Antibody Fv substitutions against a Tessaracoccus HEPN domain protein

The target is the SAV-6107-like HEPN domain-containing protein from Tessaracoccus, possibly just one domain of it.

Target sequence (residues unprefixed): MATTDPTPRPADRYVHAHRQAEQVALKVISASPRRFRGRHDVWELLGLVAPELGEWASFFGYLSTRVEVAAAGEHAIISAREADDLARDLERFCVDAARRVRRVGERGAS

Starting Fv (heavy chain H: and light chain L:, each numbered sequentially): VH: QVQLKESGPDLVQPSQTLSLTCTVSGFSLTDYNVHWVRQPPGKGLEWVGTLYYVGKPLYNSALKSRLSISRDTSKNQVFLKLSSLETEDTAMYYCTRSERILGTESAMDYWGQGTSVTVSS VL: DIQMTQTTSSLSASLGDRVTFSCRASQDIYELFNWYQQKPDGTVKLLIFYTDNLESGVPSRFSGSGSGTDYSLTIANLEQEDFATYFCQQSLSGIWTFGSGTKLEIK

Folding the sequences together gives this model.
Amino acid sequence: MATTDPTPRPADRYVHAHRQAEQVALKVISASPRRFRGRHDVWELLGLVAPELGEWASFFGYLSTRVEVAAAGEHAIISAREADDLARDLERFCVDAARRVRRVGERGAS
Amino acid sequence: QVQLKESGPDLVQPSQTLSLTCTVSGFSLTDYNVHWVRQPPGKGLEWVGTLYYVGKPLYNSALKSRLSISRDTSKNQVFLKLSSLETEDTAMYYCTRSERILGTESAMDYWGQGTSVTVSS
Amino acid sequence: DIQMTQTTSSLSASLGDRVTFSCRASQDIYELFNWYQQKPDGTVKLLIFYTDNLESGVPSRFSGSGSGTDYSLTIANLEQEDFATYFCQQSLSGIWTFGSGTKLEIK
Repeated sequence: MATTDPTPRPADRYVHAHRQAEQVALKVISASPRRFRGRHDVWELLGLVAPELGEWASFFGYLSTRVEVAAAGEHAIISAREADDLARDLERFCVDAARRVRRVGERGAS
Repeated sequence: QVQLKESGPDLVQPSQTLSLTCTVSGFSLTDYNVHWVRQPPGKGLEWVGTLYYVGKPLYNSALKSRLSISRDTSKNQVFLKLSSLETEDTAMYYCTRSERILGTESAMDYWGQGTSVTVSS
Repeated sequence: DIQMTQTTSSLSASLGDRVTFSCRASQDIYELFNWYQQKPDGTVKLLIFYTDNLESGVPSRFSGSGSGTDYSLTIANLEQEDFATYFCQQSLSGIWTFGSGTKLEIK
């Protein structure tokens, strides 16, 4: 991957979208009062702390292997359409995640 | 115009494998999830399984050991295979869709007309 | 396993009436809750998604409400086409379960 290339390849956009989703998931997890013993991946934790995001957690978790392959340099496996689809999914996930964070804040304040 | 249409045999025998096809039009299988839902006579609706737009299947745990859902995106077809049939598998079988994972908007927005399957010796 | 309970199997009502259908979840489902209509010929359509959002093309006499474990569908000013069976559904985690249905019959 050329880190100095200003033109985003589909694979780079795809990997970026998934990593942004991970950061959003981490924010949801950190806003939760629940704590868990042992080692958990981010998607497993998301589904545990926010069951209403469980389908998103399963979805992004399913894609993790494909993201790792693309990030390791297998750029051709990701089409422009796949990258566009994931970017749109990320936008929707952000809306739902923000809703969860507001919901937790409201319950904690009451 | 969005359409889903179920097809397959209307009469099958116990221990055989049911093979149903859902043919879709007006949308792409790479944009929408497709579900199979069944309704035994005089009973309610039961979710059978889902094929997500990315190709990931998810199955009702009660049926998982006998169930396979797959697709051919170039033919706009989703397939249901249910092995080791029993008379209790007699039902109307529907295919239906939902938008990509939308969280709050996840719903089965378009349904096929259903196809009747009788499992009888 | 999340159960969806519709305790009333049938309701009788007259044209012009207002009716309310009830559905209870066995746990909090975070308003991930839908209503479907099944006509006598077996055709099914979505009415309400995410508790209270009307699907496109559904008349405004239909409305939904609820939170937590308790949800309802209300039909105001009943019309002939509304005499059908109504199913509730939860969609938490992509595992879908339906209630047993409530049939609306003409008095």

Every structure and outcome here is a model's prediction, untested by experiment.

Step 1. In the starting design, our first incumbent, L:Tyr30 rests against the target's Pro51 and Glu52. Is predicted binding worse or better with lysine in its place? Result: Worse, so tyrosine stays. Lysine keeps Glu52 but loses Pro51, and its positive charge sits near the target's Arg100, Arg103 and Arg107, which probably repel it.

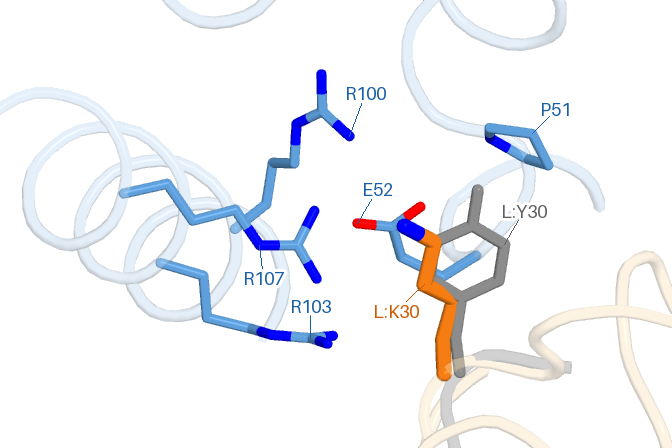
Lysine (orange) in place of L:Tyr30 (gray), with target residues Pro51, Glu52, Arg100, Arg103 and Arg107 in blue. Only one of the repeated predictions is pictured each time, with dashes for its possible hydrogen bonds; only those that persist from model to model count as bonds in the text.

Step 2. H:Leu102, in CDR-H3, lies against Arg92. Does isoleucine in its place weaken or strengthen the modelled association? Result: It strengthens it, and this variant becomes the incumbent. Isoleucine meets Glu55, Trp56 and Phe59, while H:Ile101, which previously covered them, moves to Arg92. Branching nearer the backbone may favor this rearrangement of the loop.

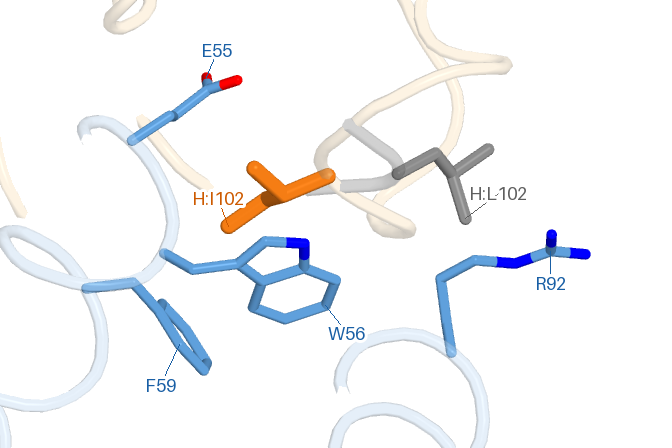
Isoleucine in place of H:Leu102, with Glu55, Trp56, Phe59 and Arg92.

Step 3. L:Leu92, in CDR-L3, touches Pro51 and Glu52. With methionine in its place, is the binder predicted to hold more tightly or more loosely than the incumbent? Result: More loosely, so leucine remains. Methionine touches the same residues, leaving the loss unexplained by contacts, though a more flexible side chain may cost more to immobilize.

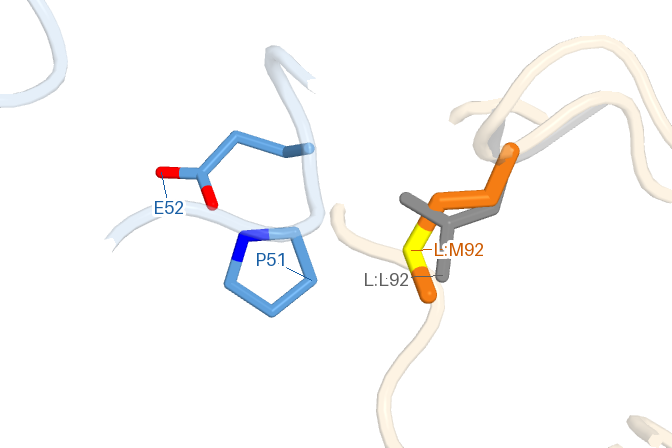
Methionine in place of L:Leu92, with Pro51 and Glu52.

Step 4. H:Ile101 leans on Arg92, and H:Thr104 hydrogen-bonds to Asp96 and Arg99. Would leucine in place of H:Ile101, with glutamate in place of H:Thr104, hurt binding? Result: Yes, it is predicted to hurt greatly. Leucine keeps the Arg92 contact. Glutamate forms a salt bridge with Arg99 but presses against the like-charged Asp96, a plausible penalty, although either substitution could be responsible.

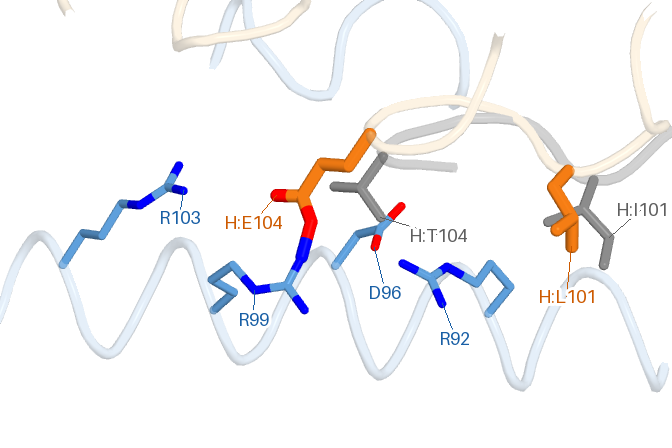
Leucine in place of H:Ile101 and glutamate in place of H:Thr104, with Arg92, Asp96 and Arg99.

Step 5. Both H:Thr104 and L:Tyr50 lie against Arg99. Is computed binding worse or better with leucine in place of H:Thr104 and phenylalanine in place of L:Tyr50? Result: Worse. Phenylalanine still meets Arg99, and leucine touches Glu52, Asp96 and Arg99, but threonine's hydrogen bonds are gone. Removing two hydroxyls may suit this charged surface poorly.

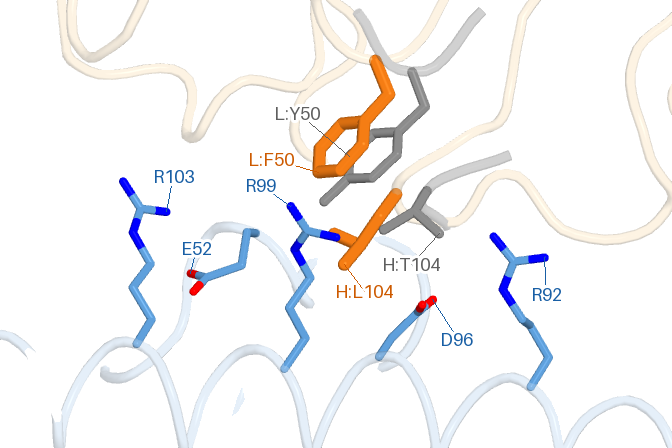
Leucine in place of H:Thr104 and phenylalanine in place of L:Tyr50, with Glu52, Asp96 and Arg99.

Step 6. H:Ser28 has no lasting target contact, while L:Leu32 sits against Glu52. Does aspartate in place of H:Ser28, with alanine in place of L:Leu32, weaken or strengthen the predicted association? Result: It weakens it sharply. Aspartate gains a salt bridge to Arg81, but alanine loses Glu52, and H:Ile101 displaces H:Ile102 from Glu55 and Trp56. The leucine may help hold CDR-H3 in position.

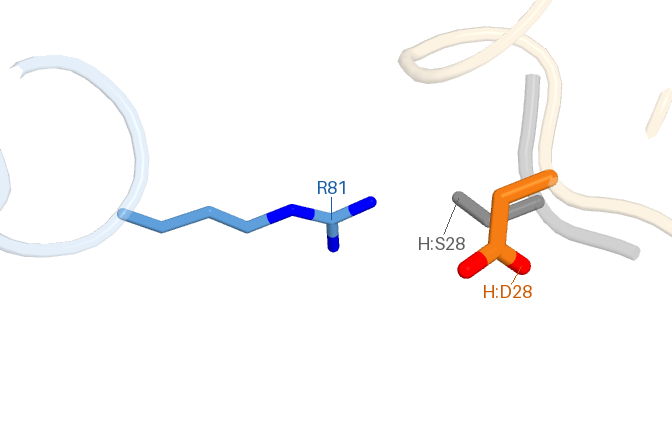
Aspartate in place of H:Ser28, with Arg81.

Step 7. H:Asp31 forms a salt bridge with Arg81 but lies near the like-charged Asp85, and L:Ser91 grazes Glu55. Do glycine in place of H:Asp31 and glutamine in place of L:Ser91 make the modelled grip tighter or looser? Result: Tighter, and both are carried forward. Glycine makes no persistent contact, and glutamine still only grazes Glu55. Relief of repulsion from Asp85 may outweigh the lost bridge, but neither substitution is tried alone.

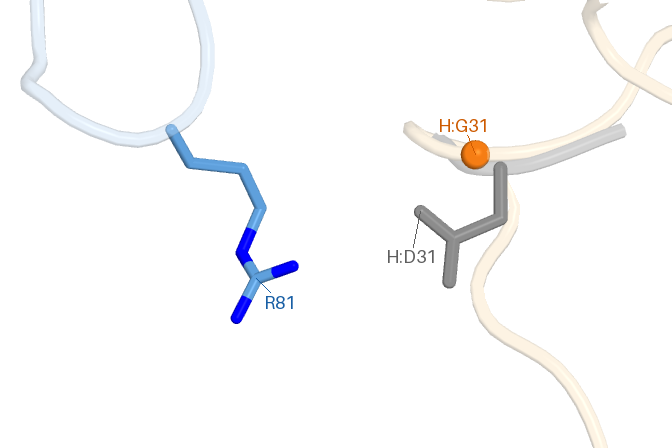
Glycine in place of H:Asp31, with Arg81.

Step 8. L:Tyr30 covers Pro51 and Glu52, and L:Leu32 also meets Glu52. Would leucine in place of L:Tyr30, with threonine in place of L:Leu32, hurt binding? Result: Yes, severely, according to the prediction. The variant has no reliable placement on the target, so its contacts cannot be read. Shrinking both side chains may undermine the hold of CDR-L1 on this target loop.

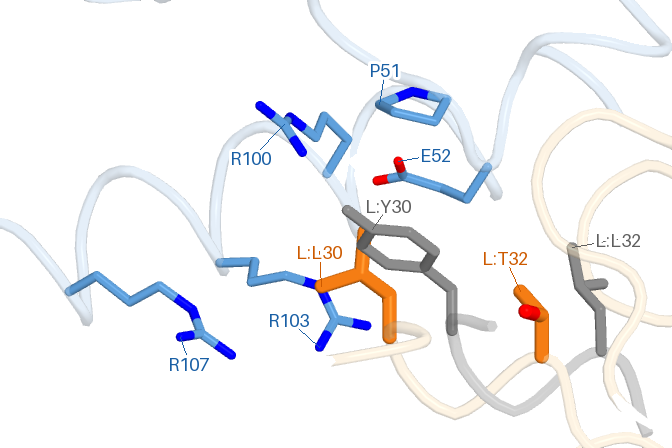
Leucine in place of L:Tyr30 and threonine in place of L:Leu32, with Pro51, Glu52 and Arg103.

Step 9. H:Tyr53 rests on Phe59 and hydrogen-bonds to Asp89, while H:Arg100, near Arg88, forms salt bridges with Asp85 and Asp89. Is predicted binding worse or better with leucine in place of H:Tyr53 and tyrosine in place of H:Arg100? Result: Far worse. The model cannot settle on a binding arrangement. Removing both polar partners of Asp89 together is a plausible cause.

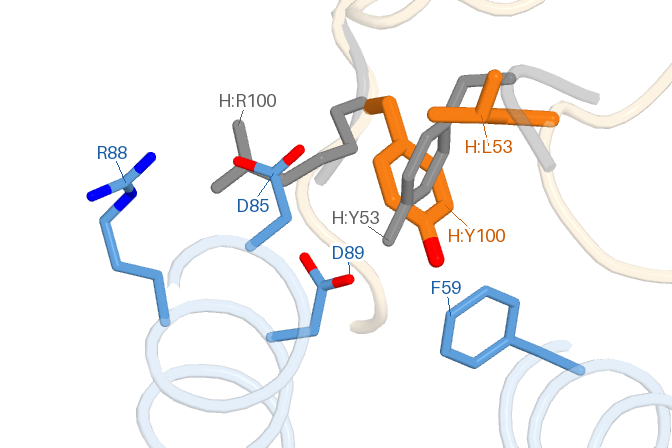
Leucine in place of H:Tyr53 and tyrosine in place of H:Arg100, overlaid on the incumbent's pose, with Phe59, Asp85, Arg88 and Asp89.

Step 10. H:Ile102 contacts Glu55, Trp56 and Phe59, whereas H:Gly103 only brushes Glu55 and Asp96. Do phenylalanine in place of H:Ile102 and leucine in place of H:Gly103 weaken or strengthen the computed association? Result: They strengthen it, giving a new incumbent. Phenylalanine lies across Arg92, Val95 and Asp96. Leucine reaches Leu53, Trp56 and Asp96, and its backbone hydrogen-bonds to Asp96. H:Ile101 returns to Glu55, Trp56 and Phe59, so the pair probably helps by burying more nonpolar surface.

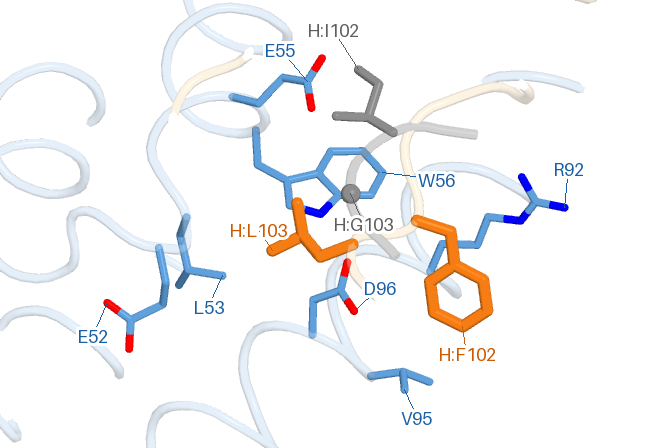
Phenylalanine in place of H:Ile102 and leucine in place of H:Gly103, with Leu53, Trp56, Arg92, Val95 and Asp96.

Step 11. L:Ser93 sits against Gly54. With phenylalanine in its place, is the binder expected to hold more tightly or more loosely? Result: Neither; it is predicted to bind about as well, and the incumbent stands. The ring keeps Gly54 and adds Pro51, but the extra contact may be too exposed to matter.

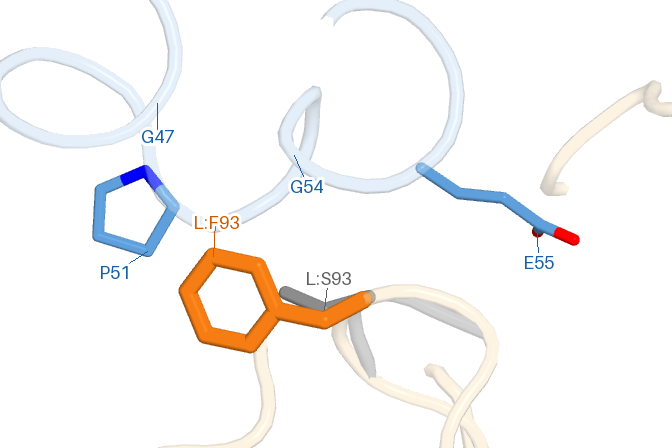
Phenylalanine in place of L:Ser93, with Pro51 and Gly54.

Step 12. H:Tyr52 lies against Glu55 and hydrogen-bonds to it, while H:Leu103 contacts Leu53, Trp56 and Asp96. Would lysine in place of H:Tyr52, with asparagine in place of H:Leu103, hurt binding? Result: Yes, a large loss is predicted. Lysine forms a salt bridge with Glu55 and asparagine hydrogen-bonds to Arg92, but the leucine's contacts vanish and H:Val54 leaves Phe59 and Tyr62. The new polar links apparently cannot replace that packing.

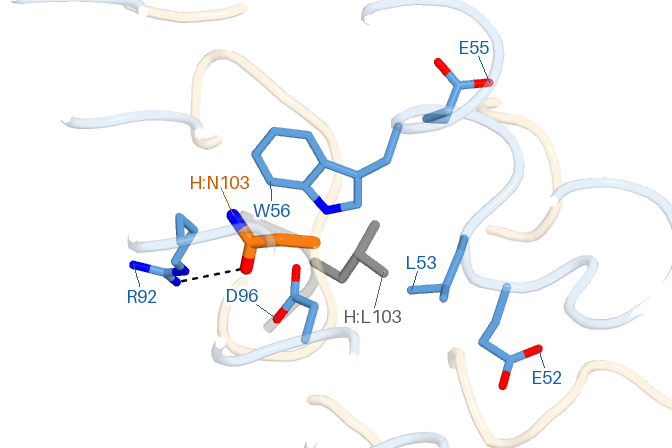
Asparagine in place of H:Leu103, with Leu53, Trp56, Arg92 and Asp96.

Step 13. H:Lys56 rests on Tyr62, and H:Ile101 on Glu55, Trp56 and Phe59. Is modelled binding worse or better with phenylalanine in place of H:Lys56 and glycine in place of H:Ile101? Result: Much worse. The new ring touches Ser58 and Tyr62, but glycine merely skims Arg92. H:Phe102 abandons Arg92 and Val95 for Glu55 and Trp56, suggesting that the loop fills one gap by opening another.

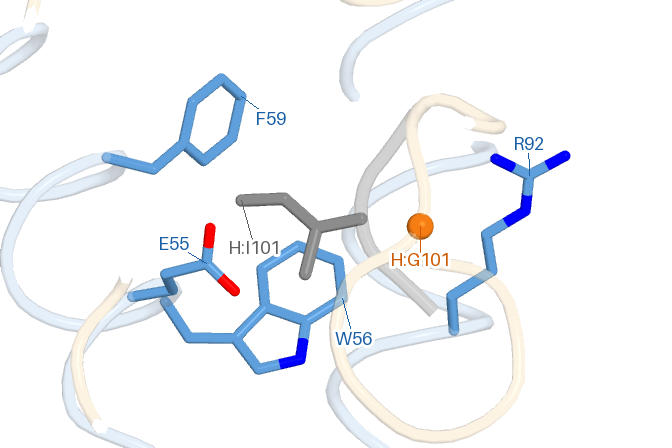
Glycine in place of H:Ile101, with Glu55, Trp56, Phe59 and Arg92.

Step 14. H:Phe102 spans Arg92, Val95 and Asp96, while L:Leu32 now only brushes Glu52. Does tryptophan in place of H:Phe102, with asparagine in place of L:Leu32, weaken or strengthen the predicted association? Result: It weakens it greatly. No dependable model of the complex emerges. Tryptophan may be too bulky, but losing the leucine could also account for the drop.

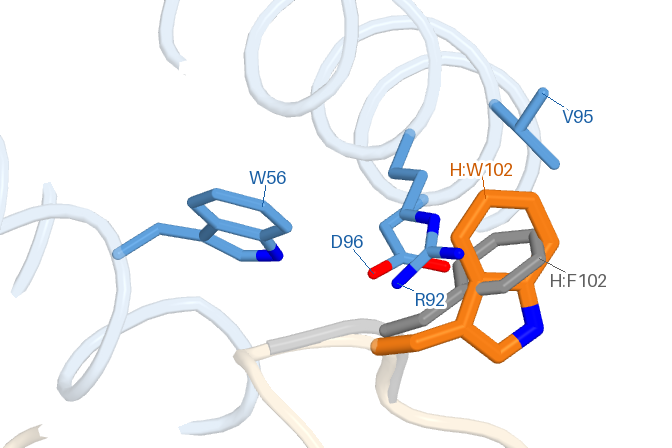
Tryptophan in place of H:Phe102, with Trp56, Arg92, Val95 and Asp96.

Step 15. L:Leu32 makes only that glancing contact with Glu52. Does serine in its place, with nothing else changed, make the computed grip tighter or looser? Result: Far looser. Serine has no stable target contact, and H:Leu103 comes away from Trp56. So large an effect suggests that L:Leu32 supports the binding loops, and its loss may also contribute in steps 6, 8 and 14.

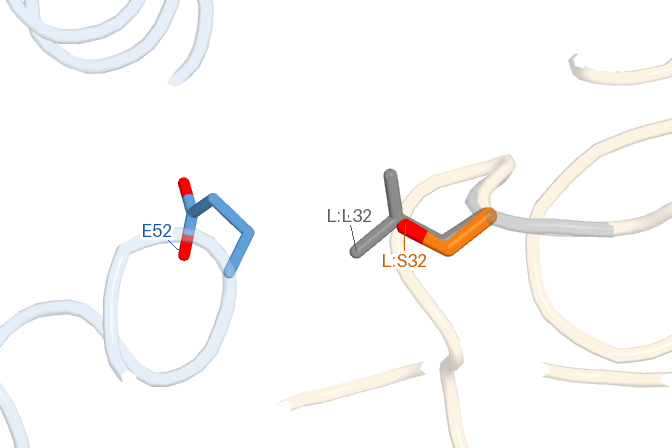
Serine in place of L:Leu32, with Glu52.

Step 16. H:Tyr53 touches Phe59 and hydrogen-bonds to Asp89, and H:Ile101 covers Glu55, Trp56 and Phe59. Would phenylalanine in place of H:Tyr53, with tyrosine in place of H:Ile101, hurt binding? Result: Yes, it is predicted to. Phenylalanine keeps Phe59 but lacks the hydroxyl for Asp89. Tyrosine retains Trp56 and trades Glu55 and Phe59 for Asp89 and Arg92. The missing hydrogen bond or the altered packing could be responsible.

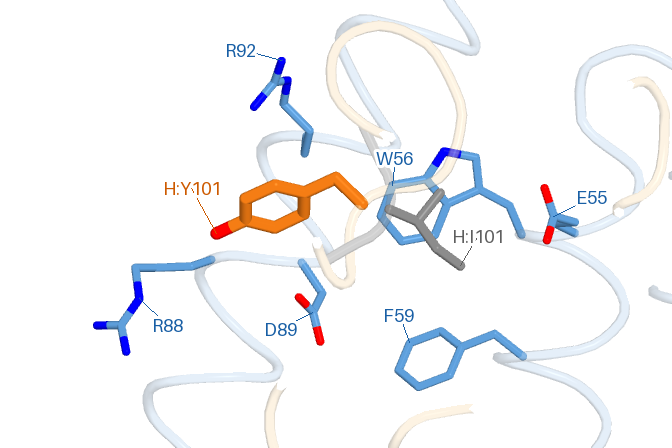
Tyrosine in place of H:Ile101, with Trp56, Phe59, Asp89 and Arg92.

Step 17. H:Phe102 lies on Arg92, Val95 and Asp96, and L:Leu32 grazes Glu52. Is predicted binding worse or better with glutamate in place of H:Phe102 and tyrosine in place of L:Leu32? Result: Far worse. Glutamate forms a salt bridge with Arg92 but gives up Val95 and Asp96. Tyrosine presses on Glu52, while L:Tyr30 loses Pro51. Reduced nonpolar coverage or disturbed loop support may explain the fall.

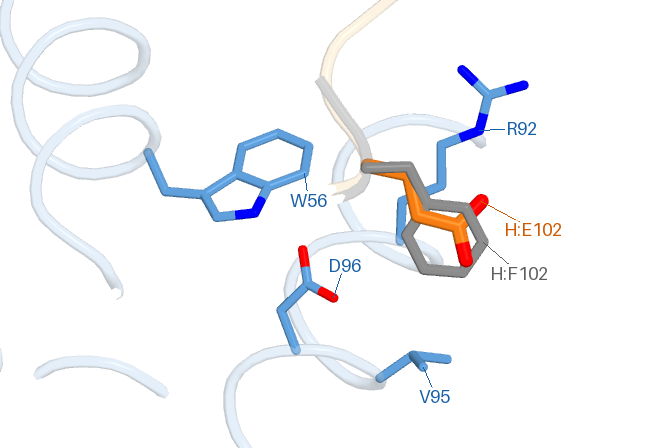
Glutamate in place of H:Phe102, with Arg92, Val95 and Asp96.

The best design is the incumbent from step 10, carrying H:Gly31, H:Phe102, H:Leu103 and L:Gln91. It is predicted to bind far better than the start, with a confidently modelled interface.

Final Fv: VH: QVQLKESGPDLVQPSQTLSLTCTVSGFSLTGYNVHWVRQPPGKGLEWVGTLYYVGKPLYNSALKSRLSISRDTSKNQVFLKLSSLETEDTAMYYCTRSERIFLTESAMDYWGQGTSVTVSS VL: DIQMTQTTSSLSASLGDRVTFSCRASQDIYELFNWYQQKPDGTVKLLIFYTDNLESGVPSRFSGSGSGTDYSLTIANLEQEDFATYFCQQQLSGIWTFGSGTKLEIK

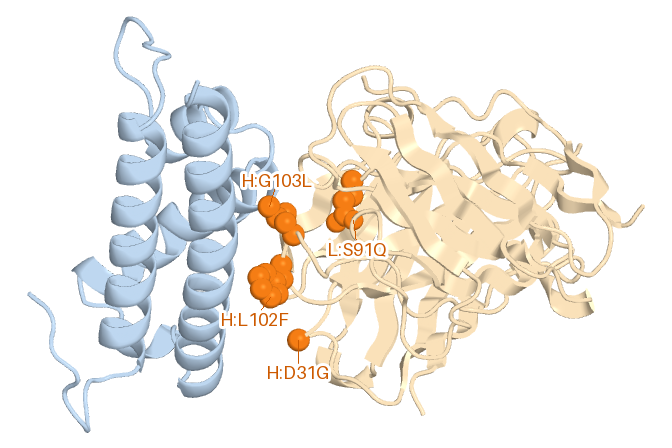
The final complex, with the target pale blue, the binder pale orange and the substituted side chains as orange spheres.

The predictions favor a hydrophobic CDR-H3 tip against the target's helices: H:Ile101 on Trp56 and Phe59, H:Phe102 on Arg92 and Val95, and H:Leu103 on Leu53 and Trp56. H:Val54 extends this packing to Tyr62 and Leu63. Around it, they favor keeping tyrosine hydroxyls at H:52 for Glu55 and H:53 for Asp89, arginine at H:100 for Asp89, and threonine at H:104 beside Arg99, though these are only changed in paired substitutions.

On the light chain, they favor tyrosine at L:30 over Pro51 and Glu52, and leucine at L:92 and L:32; every variant replacing L:Leu32 fares far worse. L:Glu31 pairs with Arg103, and L:93 tolerates serine or phenylalanine. The modelled results argue against positive charge at L:30, probably against acids beside Asp85 or Asp96, and against giving up packing for a salt bridge.